# Design review: a minibinder against the Legionella pneumophila glycine cleavage H protein

A phenylalanine on a β-strand, surrounded by valines and acidic side chains, marks the site studied here on the glycine cleavage system H protein of Legionella pneumophila.

Target sequence: MNDLKFTTTHEWLREDEEEVTVGITDHAQELLGDMVFVELPEIGDEVSAGQELGVVESVKAASDFYAPISGVVTAVNEAVGKNPALVNHDPYHEGWLVKLKPSHPDEIKSLLSDEQYQNEIAEEN

Starting binder, 65 residues: SKIDRYIDYIDDAIEELKEMGEYEIVKEMKRRFEEAKAIEDKDEKLERLKAVQKPLALILYYLNQ

The predicted pose of the binder on its target:
Amino acid sequence: MNDLKFTTTHEWLREDEEEVTVGITDHAQELLGDMVFVELPEIGDEVSAGQELGVVESVKAASDFYAPISGVVTAVNEAVGKNPALVNHDPYHEGWLVKLKPSHPDEIKSLLSDEQYQNEIAEEN
Amino acid sequence: SKIDRYIDYIDDAIEELKEMGEYEIVKEMKRRFEEAKAIEDKDEKLERLKAVQKPLALILYYLNQ
């Protein structure tokens, strides 16, 4: 996924003009299992890079997910709130979680490339 | 708002259970839902709505297996 950036906490980020879309990676949803519940922020919430953005909860585990960059929440995926399985089935498209308007766009440059992320998750074993 | 979001999630879940014919579960979950909606304190109301939504999500997950 050459158009995506990644975090060491298993979030992905896609740039789209003046906002970014954030979700959890395919690797993260495989580790967590079948999603049954997600907690999403409020539109207008201000967050700092690395701040807790919400919660994803599977049948076997719950995990916070974190803001990859600083920004203001501009959208949340209501469809995932009603059908969390979208995170399992289509994590990079329909399974998106939050959109942010970056407050410090240069922070994106510090995120992992796909290759760097793949190296990171390979080392976890 | 988050409160409105959870109310919407619970409404949809209860309707799905009704369509499945799970009337006893619906009766109990509606009771808890109405109790949560009646709470005046917004923070307490939100937490009680989450406490209704989570069991509904798990019940639907296992029924749809």

In the starting design, helices 1 and 3 faced that phenylalanine, target F37, while helix 2 made no steady contact with the target. All structures and outcomes were computed rather than measured, with each effect judged by comparing predicted interfaces.

## 1. S1→R and D12→Q

The modeled complex suggested that S1→R with D12→Q left binding unchanged. At the binder's N-terminus, arginine turned a glancing contact with target E42 into a salt bridge and hydrogen-bonded to the backbone of target I43. In helix 1, glutamine traded the aspartate's salt bridge with target K82 for packing and a backbone hydrogen bond. The starting design remained the running best.

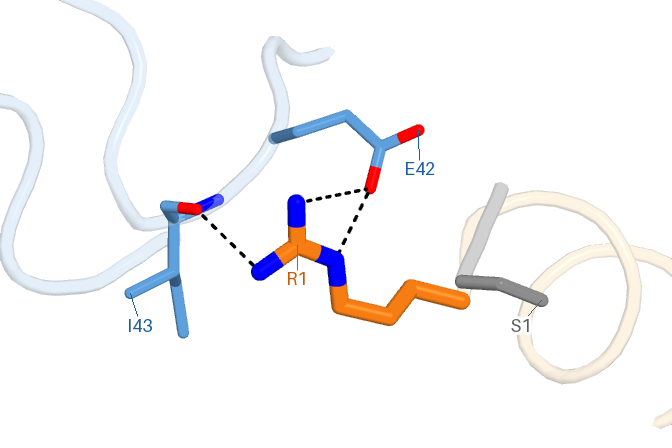
S1→R beside target E42 and I43, with the old side chain gray, the new one orange and target residues blue. Only one of the repeated predictions is pictured each time, with dashes for its possible hydrogen bonds; a bond that most other predictions lack is treated as absent in the text.

## 2. R5→K, Y9→W and D12→Q

With R5→K, Y9→W and D12→Q, all in helix 1, predicted target engagement was comparable to the running best. Binder positions 5 and 12 lost their salt bridges to target E78 and K82, while tryptophan lay against target F37 instead of G81 and K82. New aromatic packing may have offset the lost charge pairs. The mutations were not kept.

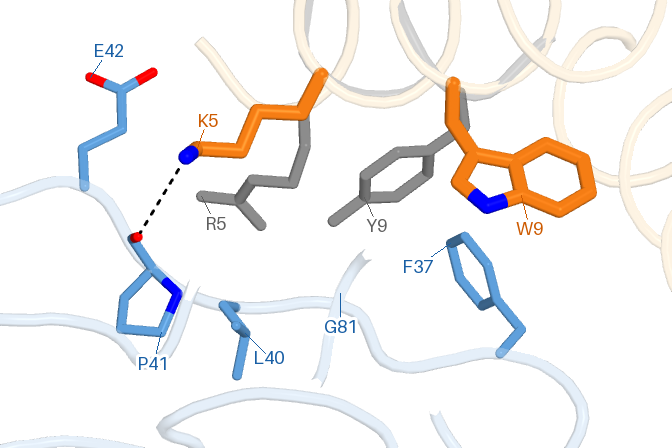
R5→K and Y9→W near target F37, L40, P41, E42 and G81, with the old binder overlaid on the new pose.

## 3. K27→E and R32→E

K27→E with R32→E probably made no difference to predicted binding. Neither helix 2 position had a steady target contact before or after, which may explain why reversing their charges mattered so little. The starting design stayed in place.

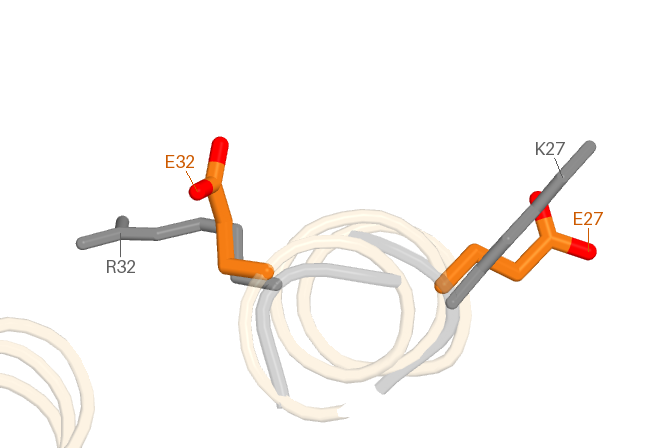
K27→E and R32→E, with no target residue close enough to draw.

## 4. E28→D and Q53→R

E28→D with Q53→R appeared to improve modeled binding. In helix 3, glutamine had rested against target F37; arginine preserved that packing and added a salt bridge to target E57. A long side chain with a positive tip suits a ring flanked by an acid. Binder position 28 stayed out of contact, making arginine the likelier cause, though it was not tested alone. This mutant became the running best.

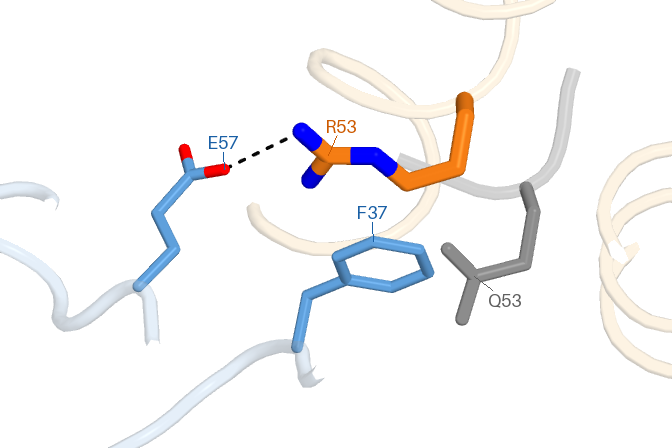
Q53→R beside target F37 and E57.

## 5. S1→N, Y9→V and Y61→K

Modeling suggested that S1→N, Y9→V and Y61→K together loosened binding greatly. In the running best, binder S1 had made a backbone hydrogen bond to target E42, and binder Y9 had leaned on target F37. Binder Y61, in helix 3, had covered target D34, V36 and V59 and hydrogen-bonded to D34. Losing both rings plausibly removed important packing, but the mutant could not be placed reliably on the target. It was dropped.

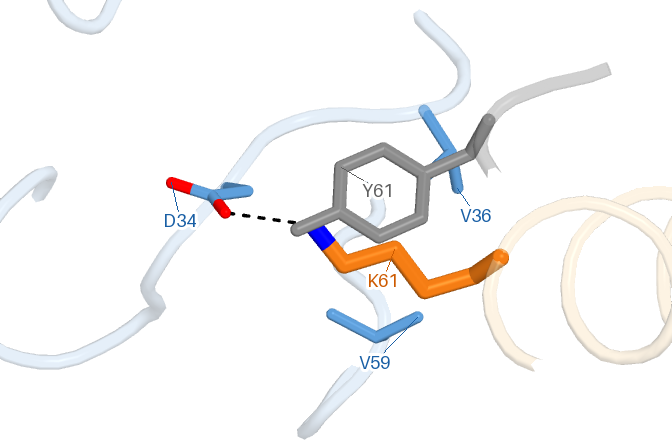
Y61→K with target D34, V36 and V59.

## 6. E19→D, K27→E and A57→S

Predicted target engagement rose sharply with E19→D, K27→E and A57→S. Binder positions 19 and 27 had no steady contacts, and serine in helix 3 sat against target V36 just as alanine had. Serine adds a hydroxyl with little bulk, but no new hydrogen bond appeared, so the contacts do not explain the gain. All three mutations were carried forward.

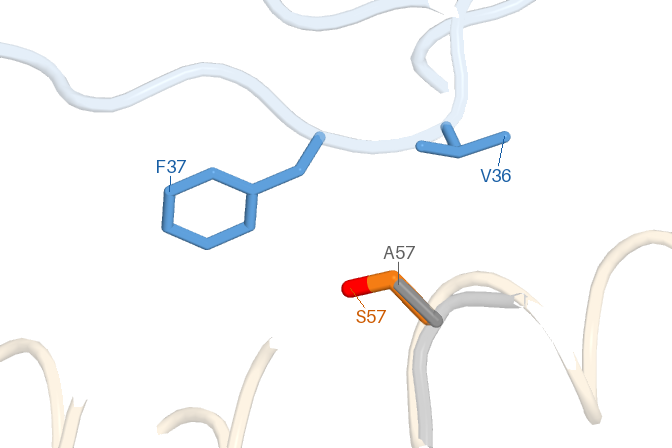
A57→S beside target V36 and F37.

## 7. R53→N and K54→R

R53→N with K54→R probably impaired binding severely, according to the prediction. The short asparagine hardly reached target F37 and lost the salt bridge to target E57. The new arginine next door took over both interactions, which suggests that their geometry mattered as well as their presence. The running best was retained.

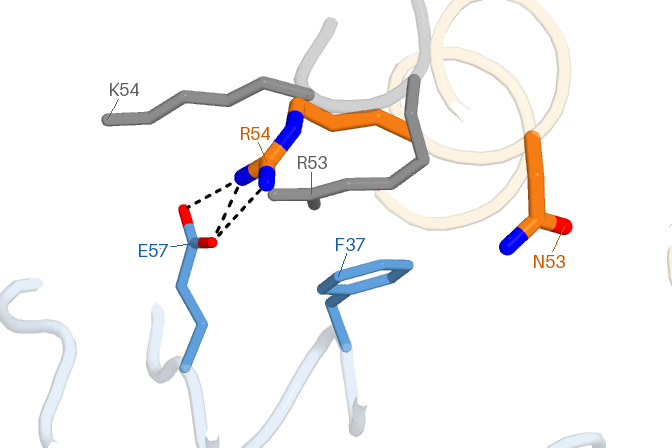
R53→N and K54→R beside target F37 and E57.

## 8. D12→Y and R53→Y

D12→Y with R53→Y appeared to weaken modeled binding. Binder position 12, by then out of steady contact, gained packing against target K82. Tyrosine at binder position 53 stayed on target F37 and hydrogen-bonded to the backbone of target G81, but could not form arginine's salt bridge to target E57. The new contacts apparently fell short of compensating, and neither mutation was kept.

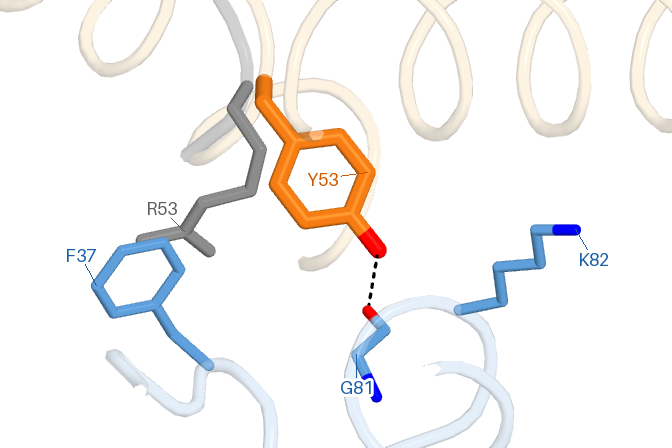
R53→Y near target F37, G81 and K82, with the old binder overlaid on the new pose.

## 9. S1→H and Y6→N

The modeled complex indicated that S1→H with Y6→N made binding much looser. From helix 1, binder Y6 had packed against target F37 and E39 and hydrogen-bonded to E39, whereas asparagine only grazed F37. Binder H1 gained a backbone hydrogen bond to target E42, so the missing tyrosine, suited to both a ring and a carboxylate, was the likelier culprit. The mutant was set aside.

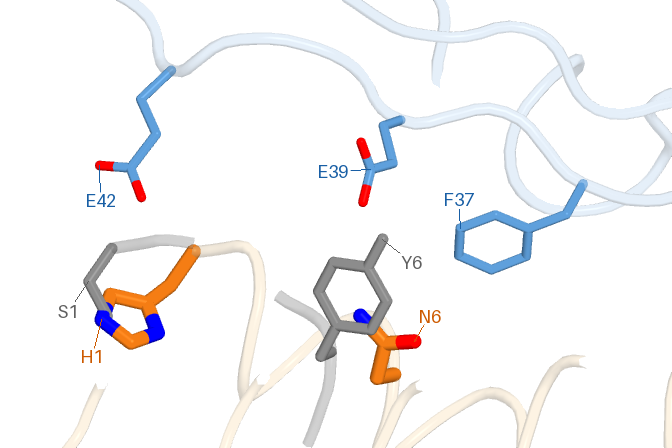
Y6→N and S1→H with target F37, E39 and E42.

## 10. R53→Q and Y62→F

With R53→Q and Y62→F, computed target engagement fell far below the running best. Glutamine still lay against target F37 but lacked the salt bridge to target E57, consistent with the proposed benefit of arginine in mutant 4. Near the end of helix 3, binder position 62 also lost a faint contact with target V59 and may have contributed. Neither mutation was carried forward.

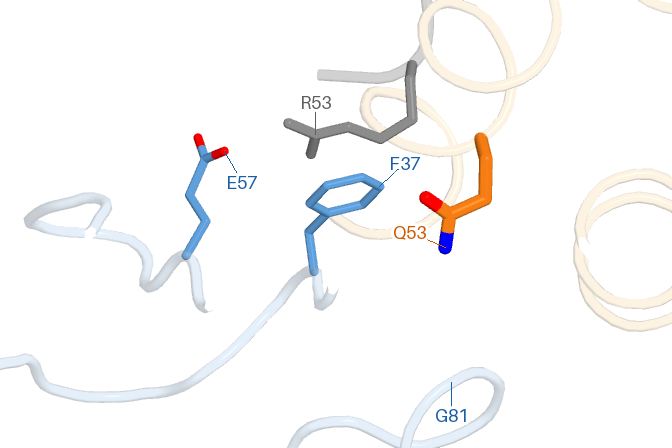
R53→Q beside target F37, E57 and G81.

## 11. S1→R, K2→R and R5→A

S1→R, K2→R and R5→A together probably left predicted binding as it was. Binder R1 formed salt bridges with target E42 and D45, and binder R2 maintained the one to target E39. Alanine gave up packing on target E42 and the salt bridge to target E78. Positive charge thus seemed movable along this acidic edge. The running best did not change.

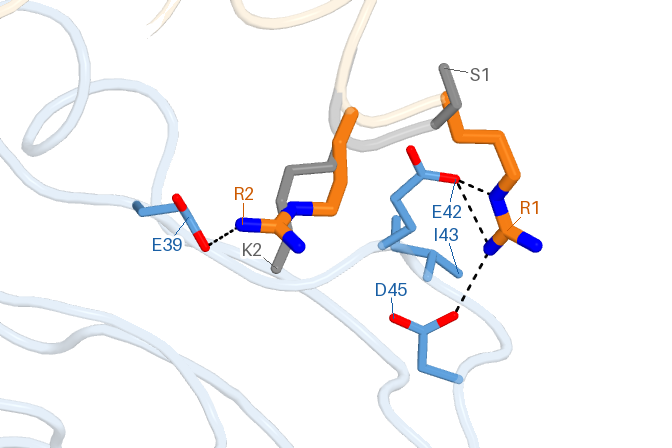
S1→R and K2→R with target E39, E42, I43 and D45.

## 12. R53→S and S57→L

R53→S with S57→L appeared to have no net effect on modeled binding. Binder S53 lost the salt bridge to target E57 and scarcely met target F37. One helical turn away, leucine packed against F37, where its predecessor had contacted target V36. Hydrophobic cover from leucine may have compensated for the missing arginine. The pair was not adopted.

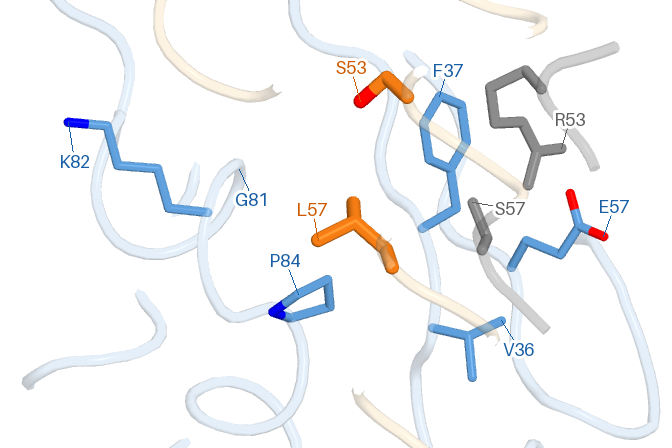
S57→L and R53→S among target V36, F37, E57, G81, K82 and P84.

## 13. Y9→N and K50→H

Modeling suggested that Y9→N with K50→H loosened binding considerably. Asparagine still touched target F37, but a small polar amide offers much less packing surface than a ring. Binder position 50, in helix 3, merely exchanged a marginal contact with target E39 for one with target E57, and binder L58 came off target V36. The lost tyrosine seemed the stronger explanation, though it was not isolated. The mutant was dropped.

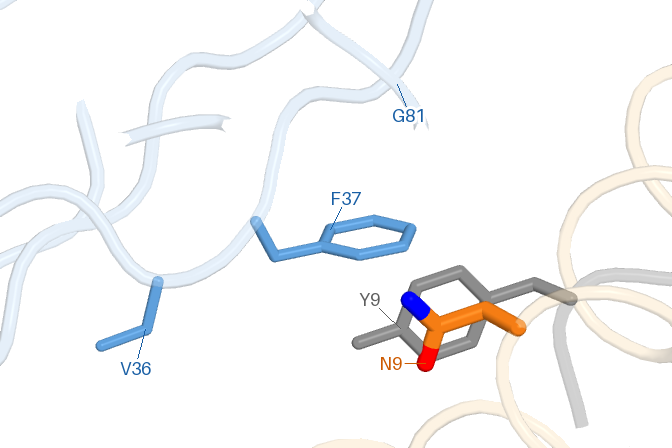
Y9→N beside target V36, F37 and G81.

## 14. D28→E and S57→A

Under D28→E and S57→A, both returns to starting residues, predicted target engagement was greatly reduced. Binder position 28 remained out of contact and alanine still met target V36, although binder L58 lost its packing there. Together with mutant 6, this hinted that serine suited position 57 better than alanine, but neither mutant changed it alone, and its own contacts offered no reason. Binder D28 and S57 were retained.

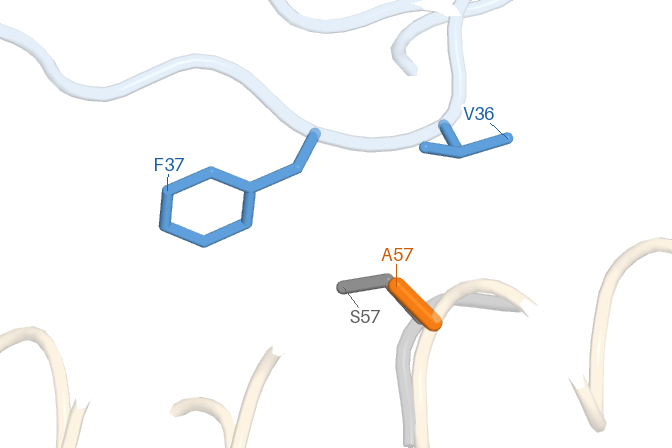
S57→A beside target V36 and F37.

## 15. K2→H, Y9→M and S57→I

K2→H, Y9→M and S57→I together probably did severe harm to predicted binding. No dependable pose emerged, so only the old contacts could be read: binder K2 paired with target E39, binder Y9 on target F37, and binder S57 on target V36. Lost charge, a lost ring or crowding by isoleucine could each have contributed. None of the mutations was kept.

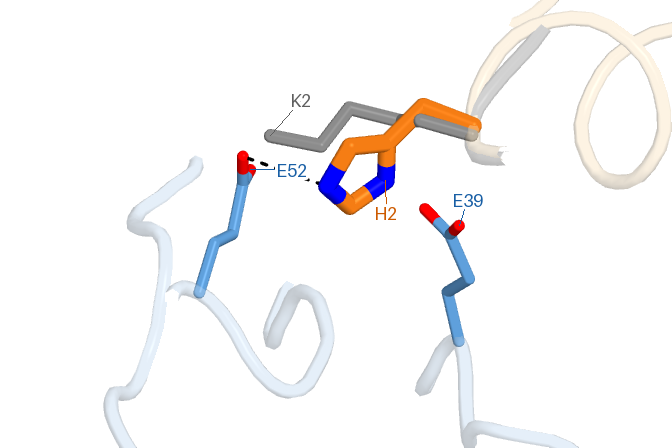
K2→H near target E39 and E52, with the old binder overlaid on the new pose.

## 16. R53→F, Y61→M and Y62→V

R53→F, Y61→M and Y62→V appeared to leave modeled binding about level. Phenylalanine packed against target F37 and K82, without the salt bridge to target E57. Methionine held on to target V36 but lost D34 and V59, and valine made no steady contact. Hydrophobic packing may have replaced the polar interactions, so neither binder R53 nor Y61 seemed indispensable. The running best stood.

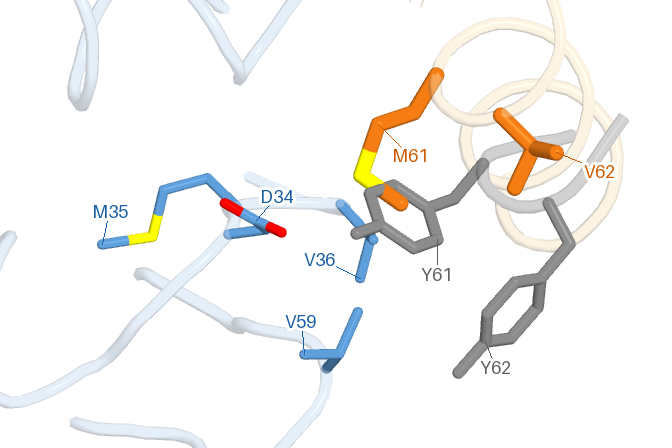
Y61→M and Y62→V with target D34, M35, V36 and V59.

## 17. Y23→D and R48→E

The modeled complex suggested that Y23→D with R48→E tightened binding. Neither position, in helices 2 and 3 respectively, had a steady target contact before or after, leaving the gain unexplained. The binder became more negative, but a similar shift had made no difference in mutant 3. This mutant became the running best.

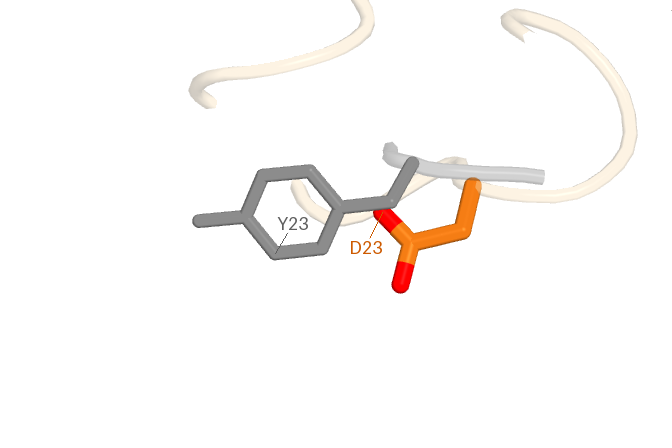
Y23→D, with no target residue close enough to draw.

## 18. E40→K, R53→H and S57→H

With E40→K, R53→H and S57→H, predicted target engagement dropped steeply. Binder E40, in a loop, had been out of contact, whereas binder R53 had engaged target F37 and E57, and binder S57 had met target V36. Histidine, mostly neutral, may have been a poor substitute for arginine and an awkward shape in place of serine, but the pose was too uncertain to tell. The mutant was discarded.

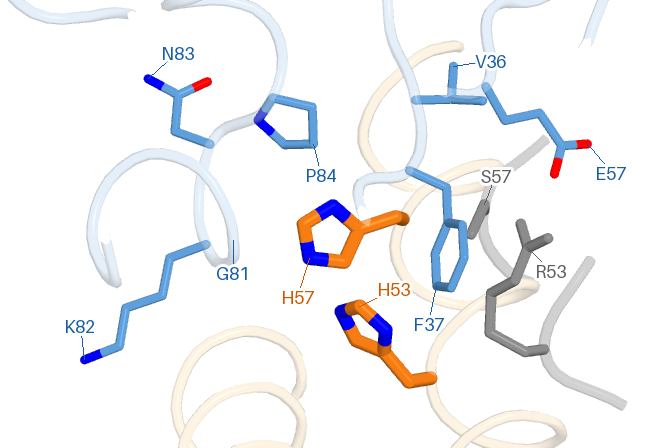
S57→H and R53→H among target V36, F37, E57, G81, K82, N83 and P84.

## The best design and what the target favors

Mutant 17 was the best design overall, with far better predicted binding than the start. It carried E19→D, Y23→D, K27→E, E28→D, R48→E, Q53→R and A57→S, and its interface was modeled with confidence.

Final sequence: SKIDRYIDYIDDAIEELKDMGEDEIVEDMKRRFEEAKAIEDKDEKLEELKAVRKPLSLILYYLNQ

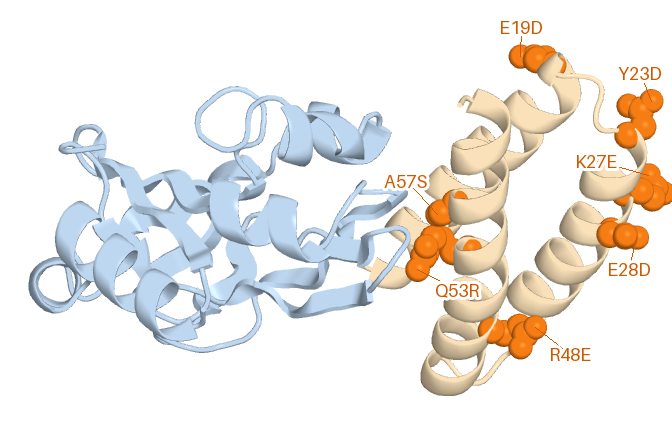
The final complex, with the target pale blue, the binder pale orange and side chains that differ from the start as orange spheres.

The predictions favored surrounding target F37 with binder positions 6, 9 and 53. Tyrosine suited position 6, where it also hydrogen-bonded to target E39. Position 9 appeared to need an aromatic ring: tryptophan was tolerated, while valine, asparagine and methionine occurred only in much poorer mutants. Arginine suited position 53 by reaching both target F37 and E57. Its replacements held level only when phenylalanine there, or leucine at binder position 57, covered F37.

Around target V36, the predictions favored serine at binder position 57, with binder L58 packing alongside and binder Y61 extending to target D34 and V59. Methionine at position 61 was tolerated in one combination. At the N-terminus, basic side chains such as binder K2 and R5 matched target E39, E42 and E78, with some freedom in their placement.

The predictions argued against removing the rings at binder positions 6 and 9, shifting the arginine from 53 to 54, or giving it up without added hydrophobic packing. These preferences are inferences, since every mutant combined mutations, and some gains came with no new contact to explain them.